# A minibinder against ribosomal protein uL23

Target, bacterial large ribosomal subunit protein uL23: MKDAYQVILQPLITEKSTIFRESNKYAFVVDRKATKPQIRRAAEELFDIEGDILKIRTMRVRGKPKGKMLRYQRGRKPHWKKAIITLKEGATIQAFETI

Starting binder, 84 residues: SEVERLDKKIRRLRRMILKHLEEEKDDPDFRQVLEMFRAGKSPEEIAEVALELAKRNPNLALPYLMFVLLARLYRKRAAAEAAQ

The two are predicted to dock like this:
């Protein structure tokens, strides 16, 4: 059984402009195997927002190439999963906005 | 009661914070936050340090959010206790 911090790994601070524009969306790096129900439960626990989550979108993001390239390819870092959590009108994760 | 509910949330969150910080203690920034937590520093003080660290070490952003939540839970608990 995974703890919430094993499901939601870190906020995506570089998504600030998108989150700001839409006001109710928060982006996170999540465990690659995490399901939307697992992400919902983890976010509700970590941010004390039970019942405030309207929608969760997930997407796979390509990992960057490892190390310096030579004649033959070295592997790539693993793909990672991004989750975008939309909150109901009036709900917010205030600490995220400080970052 | 509301105080008991908040106490349960606080104990669970503190356990998760400790576990997370100990799992990452090889990172000097996580070790710094872990030492503050074990020394009994306030969640507000620890959050300030974690936020500053997160500017150059993004892995500290989640610990920052966890300590902000812990500070908020303590404030909610104090308010609930006073209202009894």
């Amino acid at each position: 059984m995974k703890d919430a911090y094993q499901v939601i790994l870190q906020p995506l601070i570089t998504e600030k402009s998108t989150i700001f524009r839409e006001s109710n969306k928060y982006a996170f790096v999540v465990d690659r195997k995490a399901t939307k129900p697992q992400i919902r439960r983890a976010a509700e626990e970590l941010f004390d927002i039970e019942g405030d989550i309207l929608k969760i979108r997930t997407m796979r993001v390509r990992g960057k190439p490892k190390g310096k390239m030579l004649r033959y390819q070295r592997g790539r870092k693993p793909h990672w999963k991004k989750a975008i959590i939309t909150l109901k009108e009036g709900a917010t994760i205030q600490a995220f906005e400080t970052i | 009661s509301e105080v008991e509910r908040l106490d349960k949330k606080i104990r669970r969150l503190r356990r998760m914070i400790l576990k997370h910080l100990e799992e990452e203690k090889d990172d000097p920034d996580f070790r710094q936050v872990l030492e503050m937590f074990r020394a009994g520093k306030s969640p507000e003080e620890i959050a300030e340090v974690a936020l500053e660290l997160a500017k150059r070490n993004p892995n500290l952003a989640l610990p920052y959010l966890m300590f902000v939540l812990l500070a908020r839970l303590y404030r909610k608990r104090a308010a609930a206790e006073a209202a009894q």

The site on uL23 had a hydrophobic centre, including Leu9, Pro11, Leu46, Phe47 and Ala95, bordered by Tyr5 and the acidic Asp3, Glu45 and Asp48. Helix 4 of the binder covered the centre, while helix 1 ran along the border.

All structures and effects described here were computed at the binding interface, and none was measured. Each mutant was made from, and compared with, the incumbent, meaning the best design up to that point.

## Helix 4 and the hydrophobic centre

The R72N mutant's predicted engagement with the target remained about steady. Binder Arg72 had only grazed target Phe47 and Asp48, and the asparagine made equally faint contact with target Gln94 and Ala95. One polar residue seemed to serve as well as the other at this margin, and Arg72 was kept.

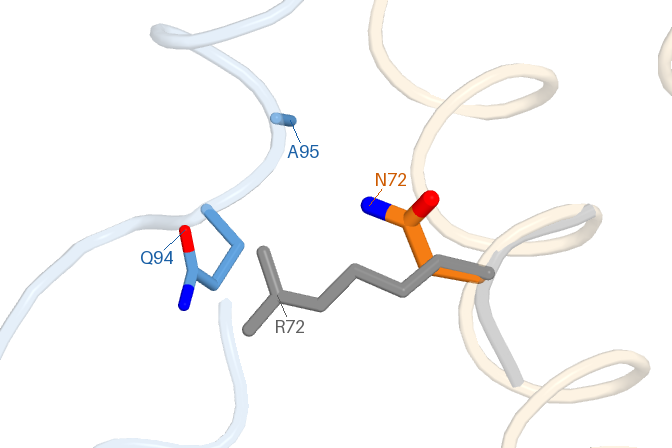
R72N near target Gln94 and Ala95, with the old side chain in gray, the new one in orange and target residues in blue. Each close-up shows one of several predicted models, with close polar atoms joined by dashes; a bond that most other predictions lack is treated as absent in the text.

Predicted affinity following M66F, with the incumbent as reference, decreased sharply. Binder Met66 had rested against target Leu46, whereas the mutant could not be placed on the target with confidence. A rigid ring may not have fitted the space occupied by the flexible methionine.

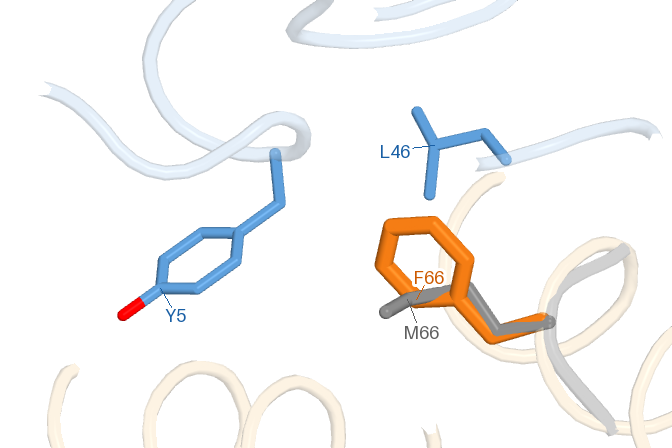
M66F laid onto the earlier design's pose, beside target Tyr5 and Leu46.

Modelled affinity after L62I/M66A was greatly reduced. Binder Leu62 had contacted target Tyr5 and Leu9, close to the contact of binder Met66 with target Leu46, and no reliable complex emerged without the pair. Branching one side chain nearer the backbone while shortening the other probably spoiled the fit, though their shares could not be separated.

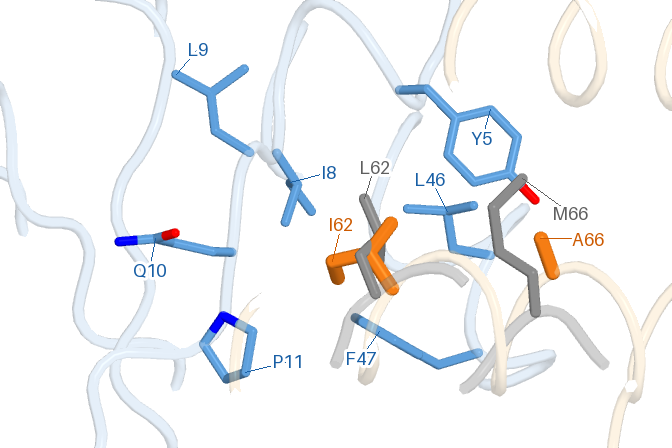
L62I/M66A with target residues including Tyr5, Leu9, Leu46 and Phe47.

With L65I on the binder, computed affinity increased relative to the incumbent. Binder Leu65 had touched target Pro11, Phe47, Ala95, Phe96 and Ile99. Isoleucine stayed in this hydrophobic pocket but no longer reached Phe96 or Ile99, so the contacts did not explain the gain. The mutant became the incumbent.

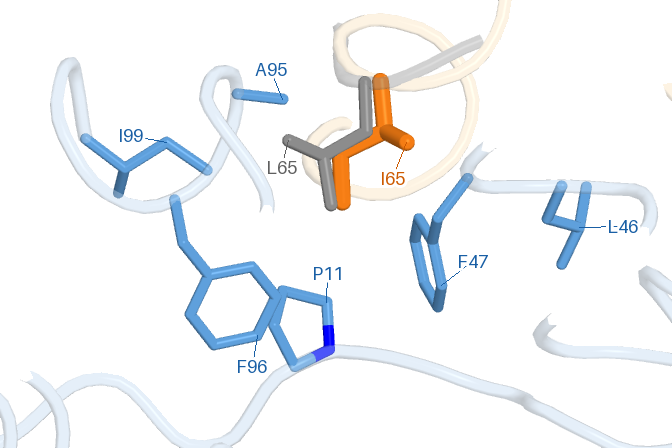
L65I among target Pro11, Leu46, Phe47, Ala95, Phe96 and Ile99.

M16R/M66L left the binder's predicted hold on the target far looser than the incumbent's. Binder Met16, in helix 1, had lain against target Asp3, Tyr5 and Glu45, and binder Met66 against target Leu46. Although arginine looked compatible with acidic neighbours and leucine remained hydrophobic, the mutant's placement was uncertain. Either substitution could have disturbed the packing.

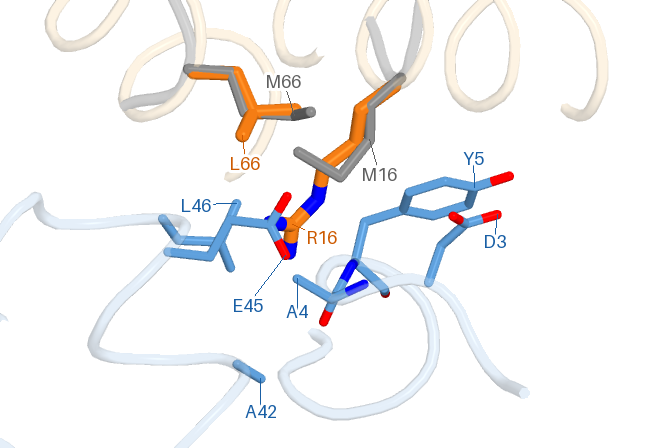
M16R/M66L laid onto the earlier pose, near target Asp3, Tyr5, Glu45 and Leu46.

Relative to the incumbent, Y64F weakened the modelled association. Phenylalanine met target Ala95, Thr98 and Ile99 just as binder Tyr64 had, so no lost contact accounted for the result. The missing hydroxyl may have suited this edge of the pocket, where it could interact with water or a polar neighbour.

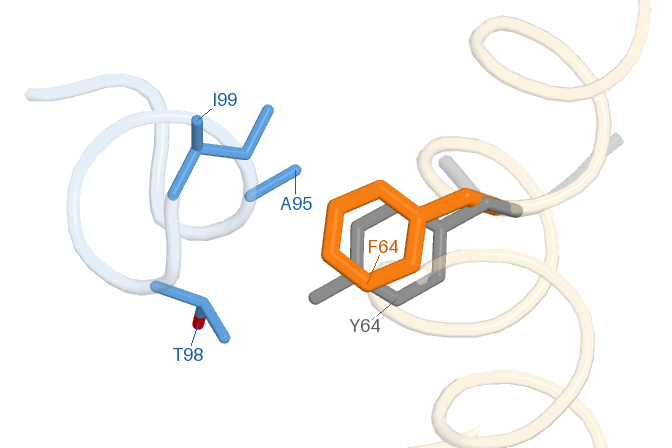
Y64F beside target Ala95, Thr98 and Ile99.

## The pocket and its flanks

The R72L mutant's engagement with the target was predicted to fade markedly. Binder Arg72 had skimmed target Phe47 and Asp48, whereas leucine settled against target Gln94. Helix 1 gained some packing, but binder Tyr64 lost target Thr98, binder Leu69 lost target Leu46, and binder Glu23 approached the like-charged target Asp3. Since asparagine had been tolerated, position 72 appeared to need polarity more than charge.

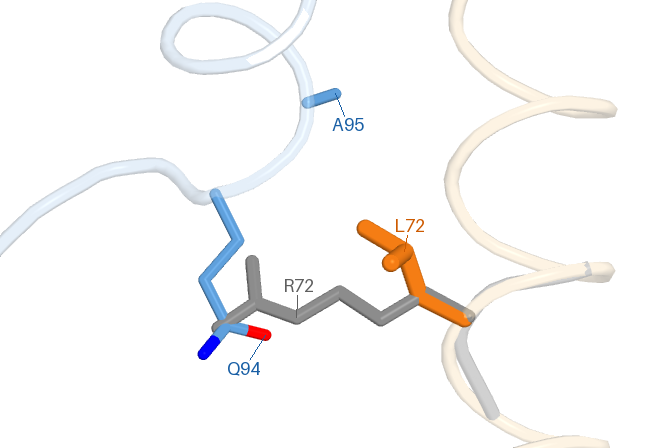
R72L near target Gln94 and Ala95, with the old binder laid onto the new pose.

Following E23M/L62D, expected affinity fell far below the incumbent's. Binder Glu23 had packed against and hydrogen-bonded to target Tyr5, and binder Leu62 had covered target Tyr5 and Leu9. The mutant yielded no trustworthy binding geometry. Burying an aspartate against nonpolar surface was a plausible cause, although removing the hydrogen bond may also have mattered.

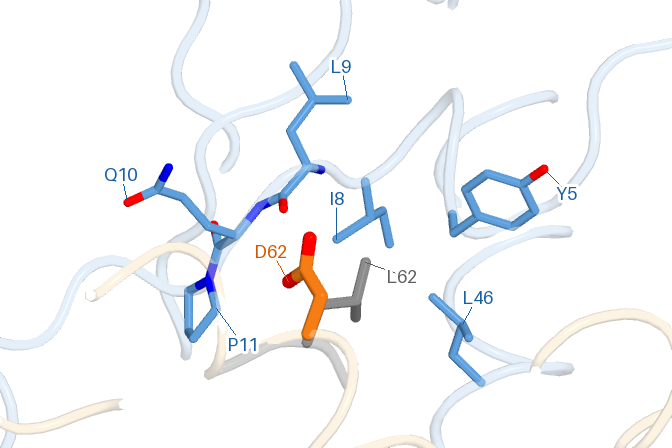
L62D laid onto the earlier pose, with target residues including Tyr5, Leu9 and Leu46.

Computed affinity after M16H/L69F was much reduced. Binder Met16 had contacted target Asp3, Tyr5 and Glu45, and binder Leu69 had contacted target Leu46 and Asp48. With a ring at each position, the binder found no well-defined seat on the target. Crowding at either site could have been responsible.

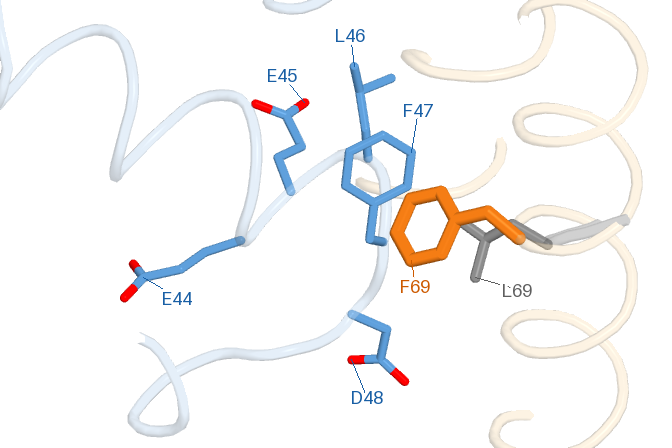
L69F beside the target stretch from Glu44 to Asp48.

With L18R/I65M on the binder, predicted affinity rose far above the incumbent's. Binder Met65 kept isoleucine's contacts with target Pro11, Phe47 and Ala95 and added Phe96 and Ile99. Binder Tyr64 exchanged packing for a hydrogen bond with target Thr98, and binder Pro58 touched target Gly67. Position 18, in helix 1, made no persistent target contact before or after.

Leucine at 65 had reached the same residues as methionine, so any advantage there probably lay in how the flexible, unbranched chain fitted. An indirect contribution from binder Arg18 could not be excluded. Both substitutions were carried forward.

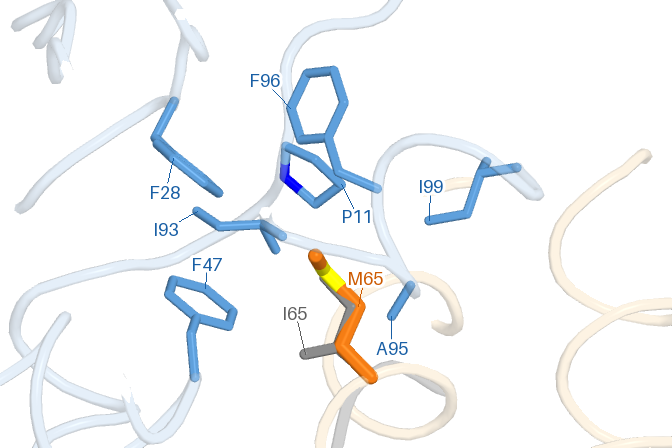
I65M among target Pro11, Phe28, Phe47, Ile93, Ala95, Phe96 and Ile99.

## Around target Tyr5 and Leu46

K19M/E23M left the modelled hold on the target much looser. Binder Met19 still touched target Tyr5 but could not replace lysine's salt bridge to target Asp3. Position 23 gave up its hydrogen bond and packing with target Tyr5 and met target Tyr72 instead, while binder Tyr64 reverted from hydrogen bonding to packing with target Thr98. Nonpolar contact apparently did not compensate for these polar links.

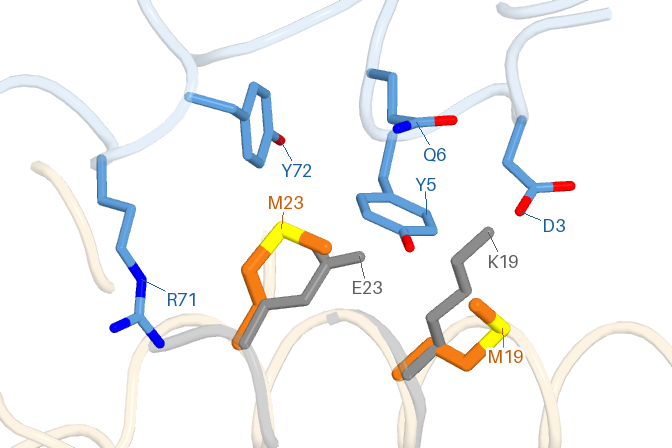
K19M/E23M with target Asp3, Tyr5, Gln6, Arg71 and Tyr72.

Relative to the incumbent, H20M did not appreciably alter the predicted association. Methionine lay against target Tyr5 as binder His20 had, suggesting that the imidazole ring was dispensable. Binder Phe30 picked up target Arg71, and binder Pro58 released target Gly67. His20 was retained.

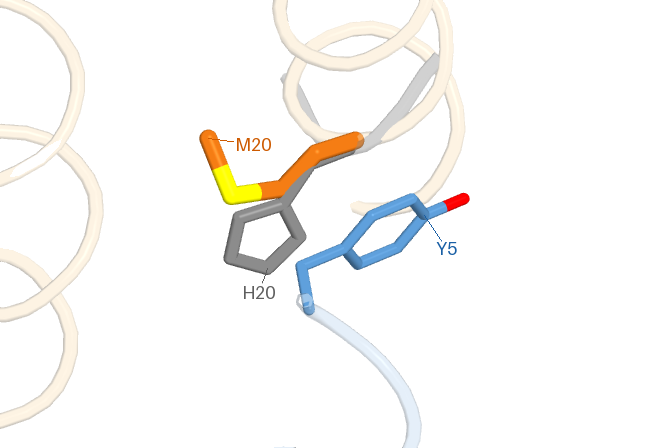
H20M beside target Tyr5.

The L69T mutant's computed engagement with the target intensified. Binder Leu69 had leaned on target Leu46 and Asp48. Threonine packed against target Leu46 and Phe47 and hydrogen-bonded to the Leu46 backbone, which probably suited this boundary between nonpolar and charged surface. Binder Leu62 also reached target Phe47, and binder Met65 reached target Phe28, suggesting closer seating of helix 4.

Packing was lost between binder Lys19 and target Tyr5 and between binder Pro58 and target Gly67, and binder Glu23 drew near target Asp3. The mutant nonetheless became the incumbent.

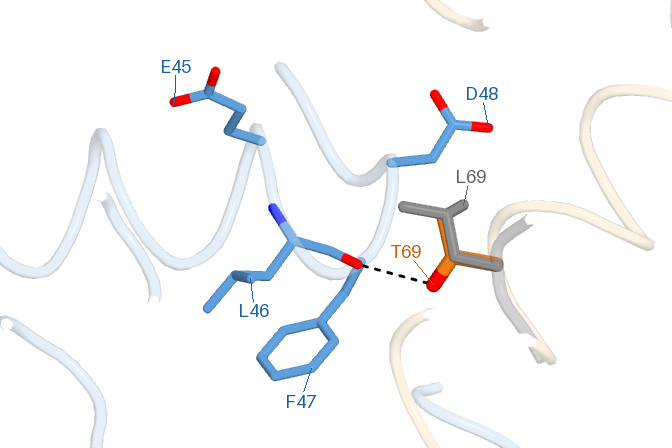
L69T beside target Glu45, Leu46, Phe47 and Asp48.

Predicted affinity following L62G, with the new incumbent as reference, decreased steeply. Binder Leu62 had bridged target Tyr5, Leu9 and Phe47, while glycine only brushed target Leu9 and Leu46. Binder Met65 lost target Phe28 and Phe96, and binder Glu23 stopped packing against target Tyr5. Glycine likely left a cavity and may also have loosened the helix.

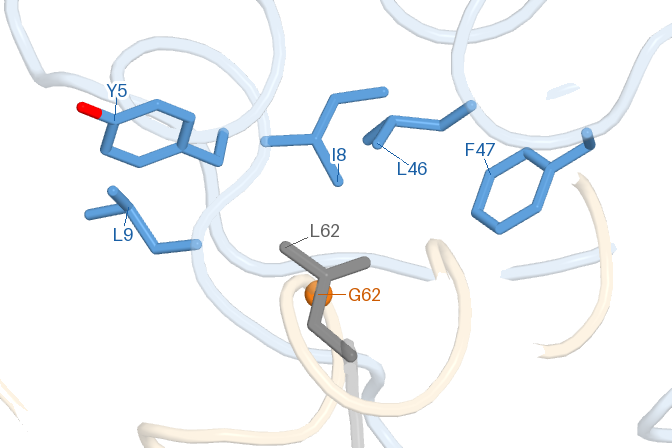
L62G with target Tyr5, Ile8, Leu9, Leu46 and Phe47.

Expected affinity after H20K/D26G was essentially unchanged. Binder Lys20 preserved histidine's contact with target Tyr5, presumably through its aliphatic stem, and loop position 26 had no lasting target contact in either form. Binder Lys19 regained target Tyr5, and binder Glu23 moved away from target Asp3, without net benefit. Neither substitution was kept.

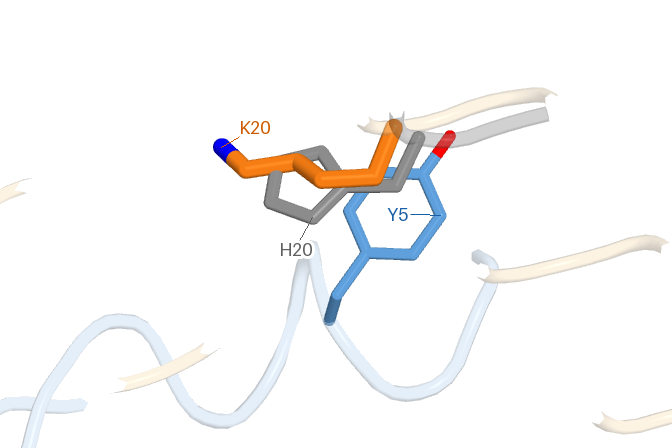
H20K beside target Tyr5.

## The edge at target Asp48

With L51S/L73I on the binder, modelled affinity dropped far below the incumbent's. Binder Leu51, in helix 3, had scarcely reached target Thr98 and Ile99, and serine packed against Ile99. Position 73 touched target Asp48 before and after. Farther away, binder Glu23 lost its hydrogen bond to target Tyr5, and binder Lys19 shifted its packing from target Asp3 to Tyr5. The local contacts explained little, though a change in how the binder's helices sat together was possible.

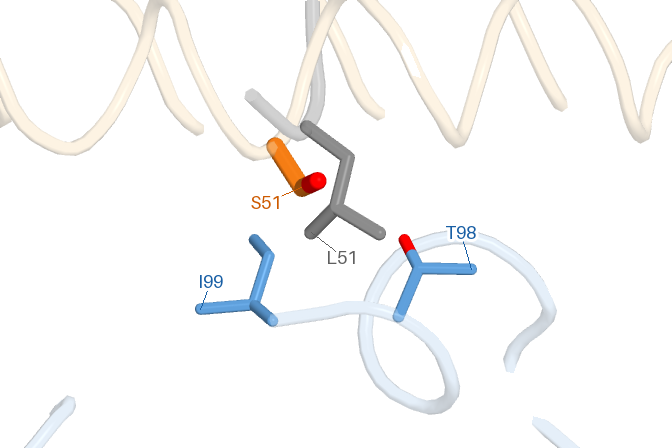
L51S near target Thr98 and Ile99, with the old binder laid onto the new pose.

T69V/L73D left the predicted hold on the target far looser. Binder Thr69 had hydrogen-bonded to the backbone of target Leu46, and binder Leu73 had rested on target Asp48. No dependable arrangement was found for the mutant. Valine lacked the bonding hydroxyl, and aspartate brought negative charge toward an acidic patch, so either could have contributed.

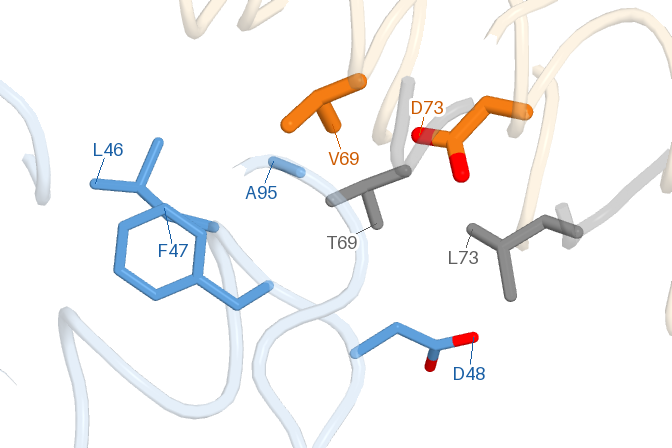
T69V/L73D with target Leu46, Phe47, Asp48 and Ala95.

Relative to the incumbent, K9H greatly weakened the computed association. Binder Lys9, in helix 1, had formed salt bridges with target Asp48 and Glu50. Histidine instead packed against target Glu45 and Asp48 and hydrogen-bonded to the Glu45 backbone. Binder Glu23 lost its hydrogen bond to target Tyr5, and new contacts, including a hydrogen bond from binder Glu44 to target Gln94, did not compensate. The shorter, mostly neutral histidine probably lacked the charge and reach suited to this patch.

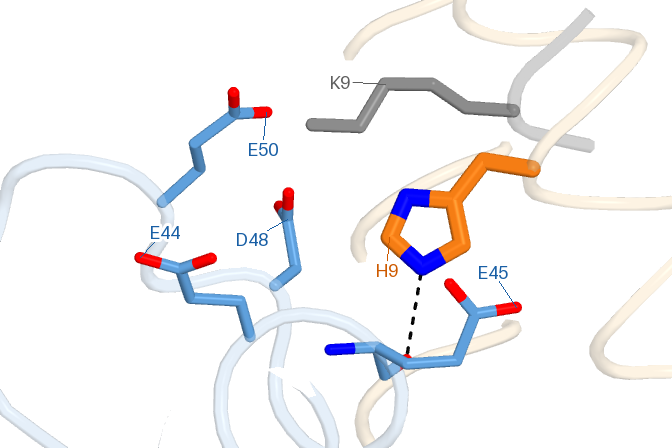
K9H near target Glu44, Glu45, Asp48 and Glu50.

## The whole interface

The best design carried L18R/L65M/L69T relative to the start. Its predicted binding was far better than the starting binder's, and its interface was modelled with confidence.

Final binder: SEVERLDKKIRRLRRMIRKHLEEEKDDPDFRQVLEMFRAGKSPEEIAEVALELAKRNPNLALPYMMFVTLARLYRKRAAAEAAQ

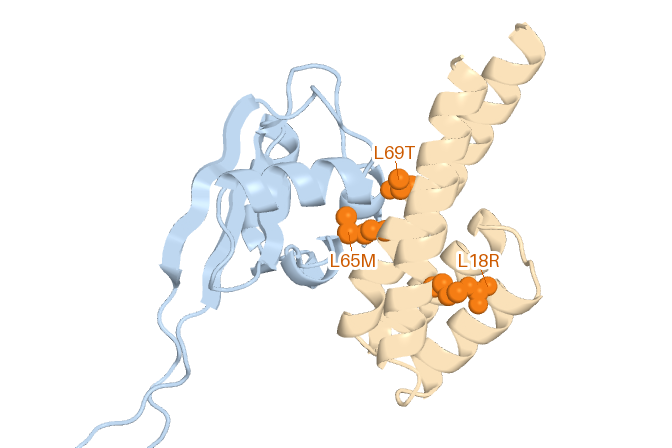
The final complex, with the target in pale blue, the binder in pale orange and the side chains changed by L18R/L65M/L69T as orange spheres.

The predictions favored a closely fitted hydrophobic face on binder helix 4. This meant Leu62 against target Tyr5, Leu9 and Phe47, Met66 against target Leu46, and a flexible Met65, introduced together with Arg18, in the pocket of target Pro11, Phe28, Phe47, Ala95, Phe96 and Ile99. Around that face they favored polar groups on the binder: Thr69 bonding to the target backbone, tyrosine over phenylalanine at 64, and arginine or asparagine at 72.

Along the acidic border, the favored design presented positive charge, with binder Lys9 at target Asp48 and Glu50 and binder Lys19 at target Asp3. Binder Arg12 and Lys76 also formed salt bridges but were never varied. Target Tyr5 was covered by binder Met16 and hydrogen-bonded by binder Glu23, while position 20 tolerated histidine, methionine or lysine.

The predictions argued most directly against glycine at 62, phenylalanine at 66, leucine at 72 and histidine at 9. Paired substitutions also cautioned, less specifically, against acids at 62 or 73, other replacements for the methionines at 16 and 66, serine at 51 with isoleucine at 73, and exchanging the polar contacts of helix 1 for nonpolar ones.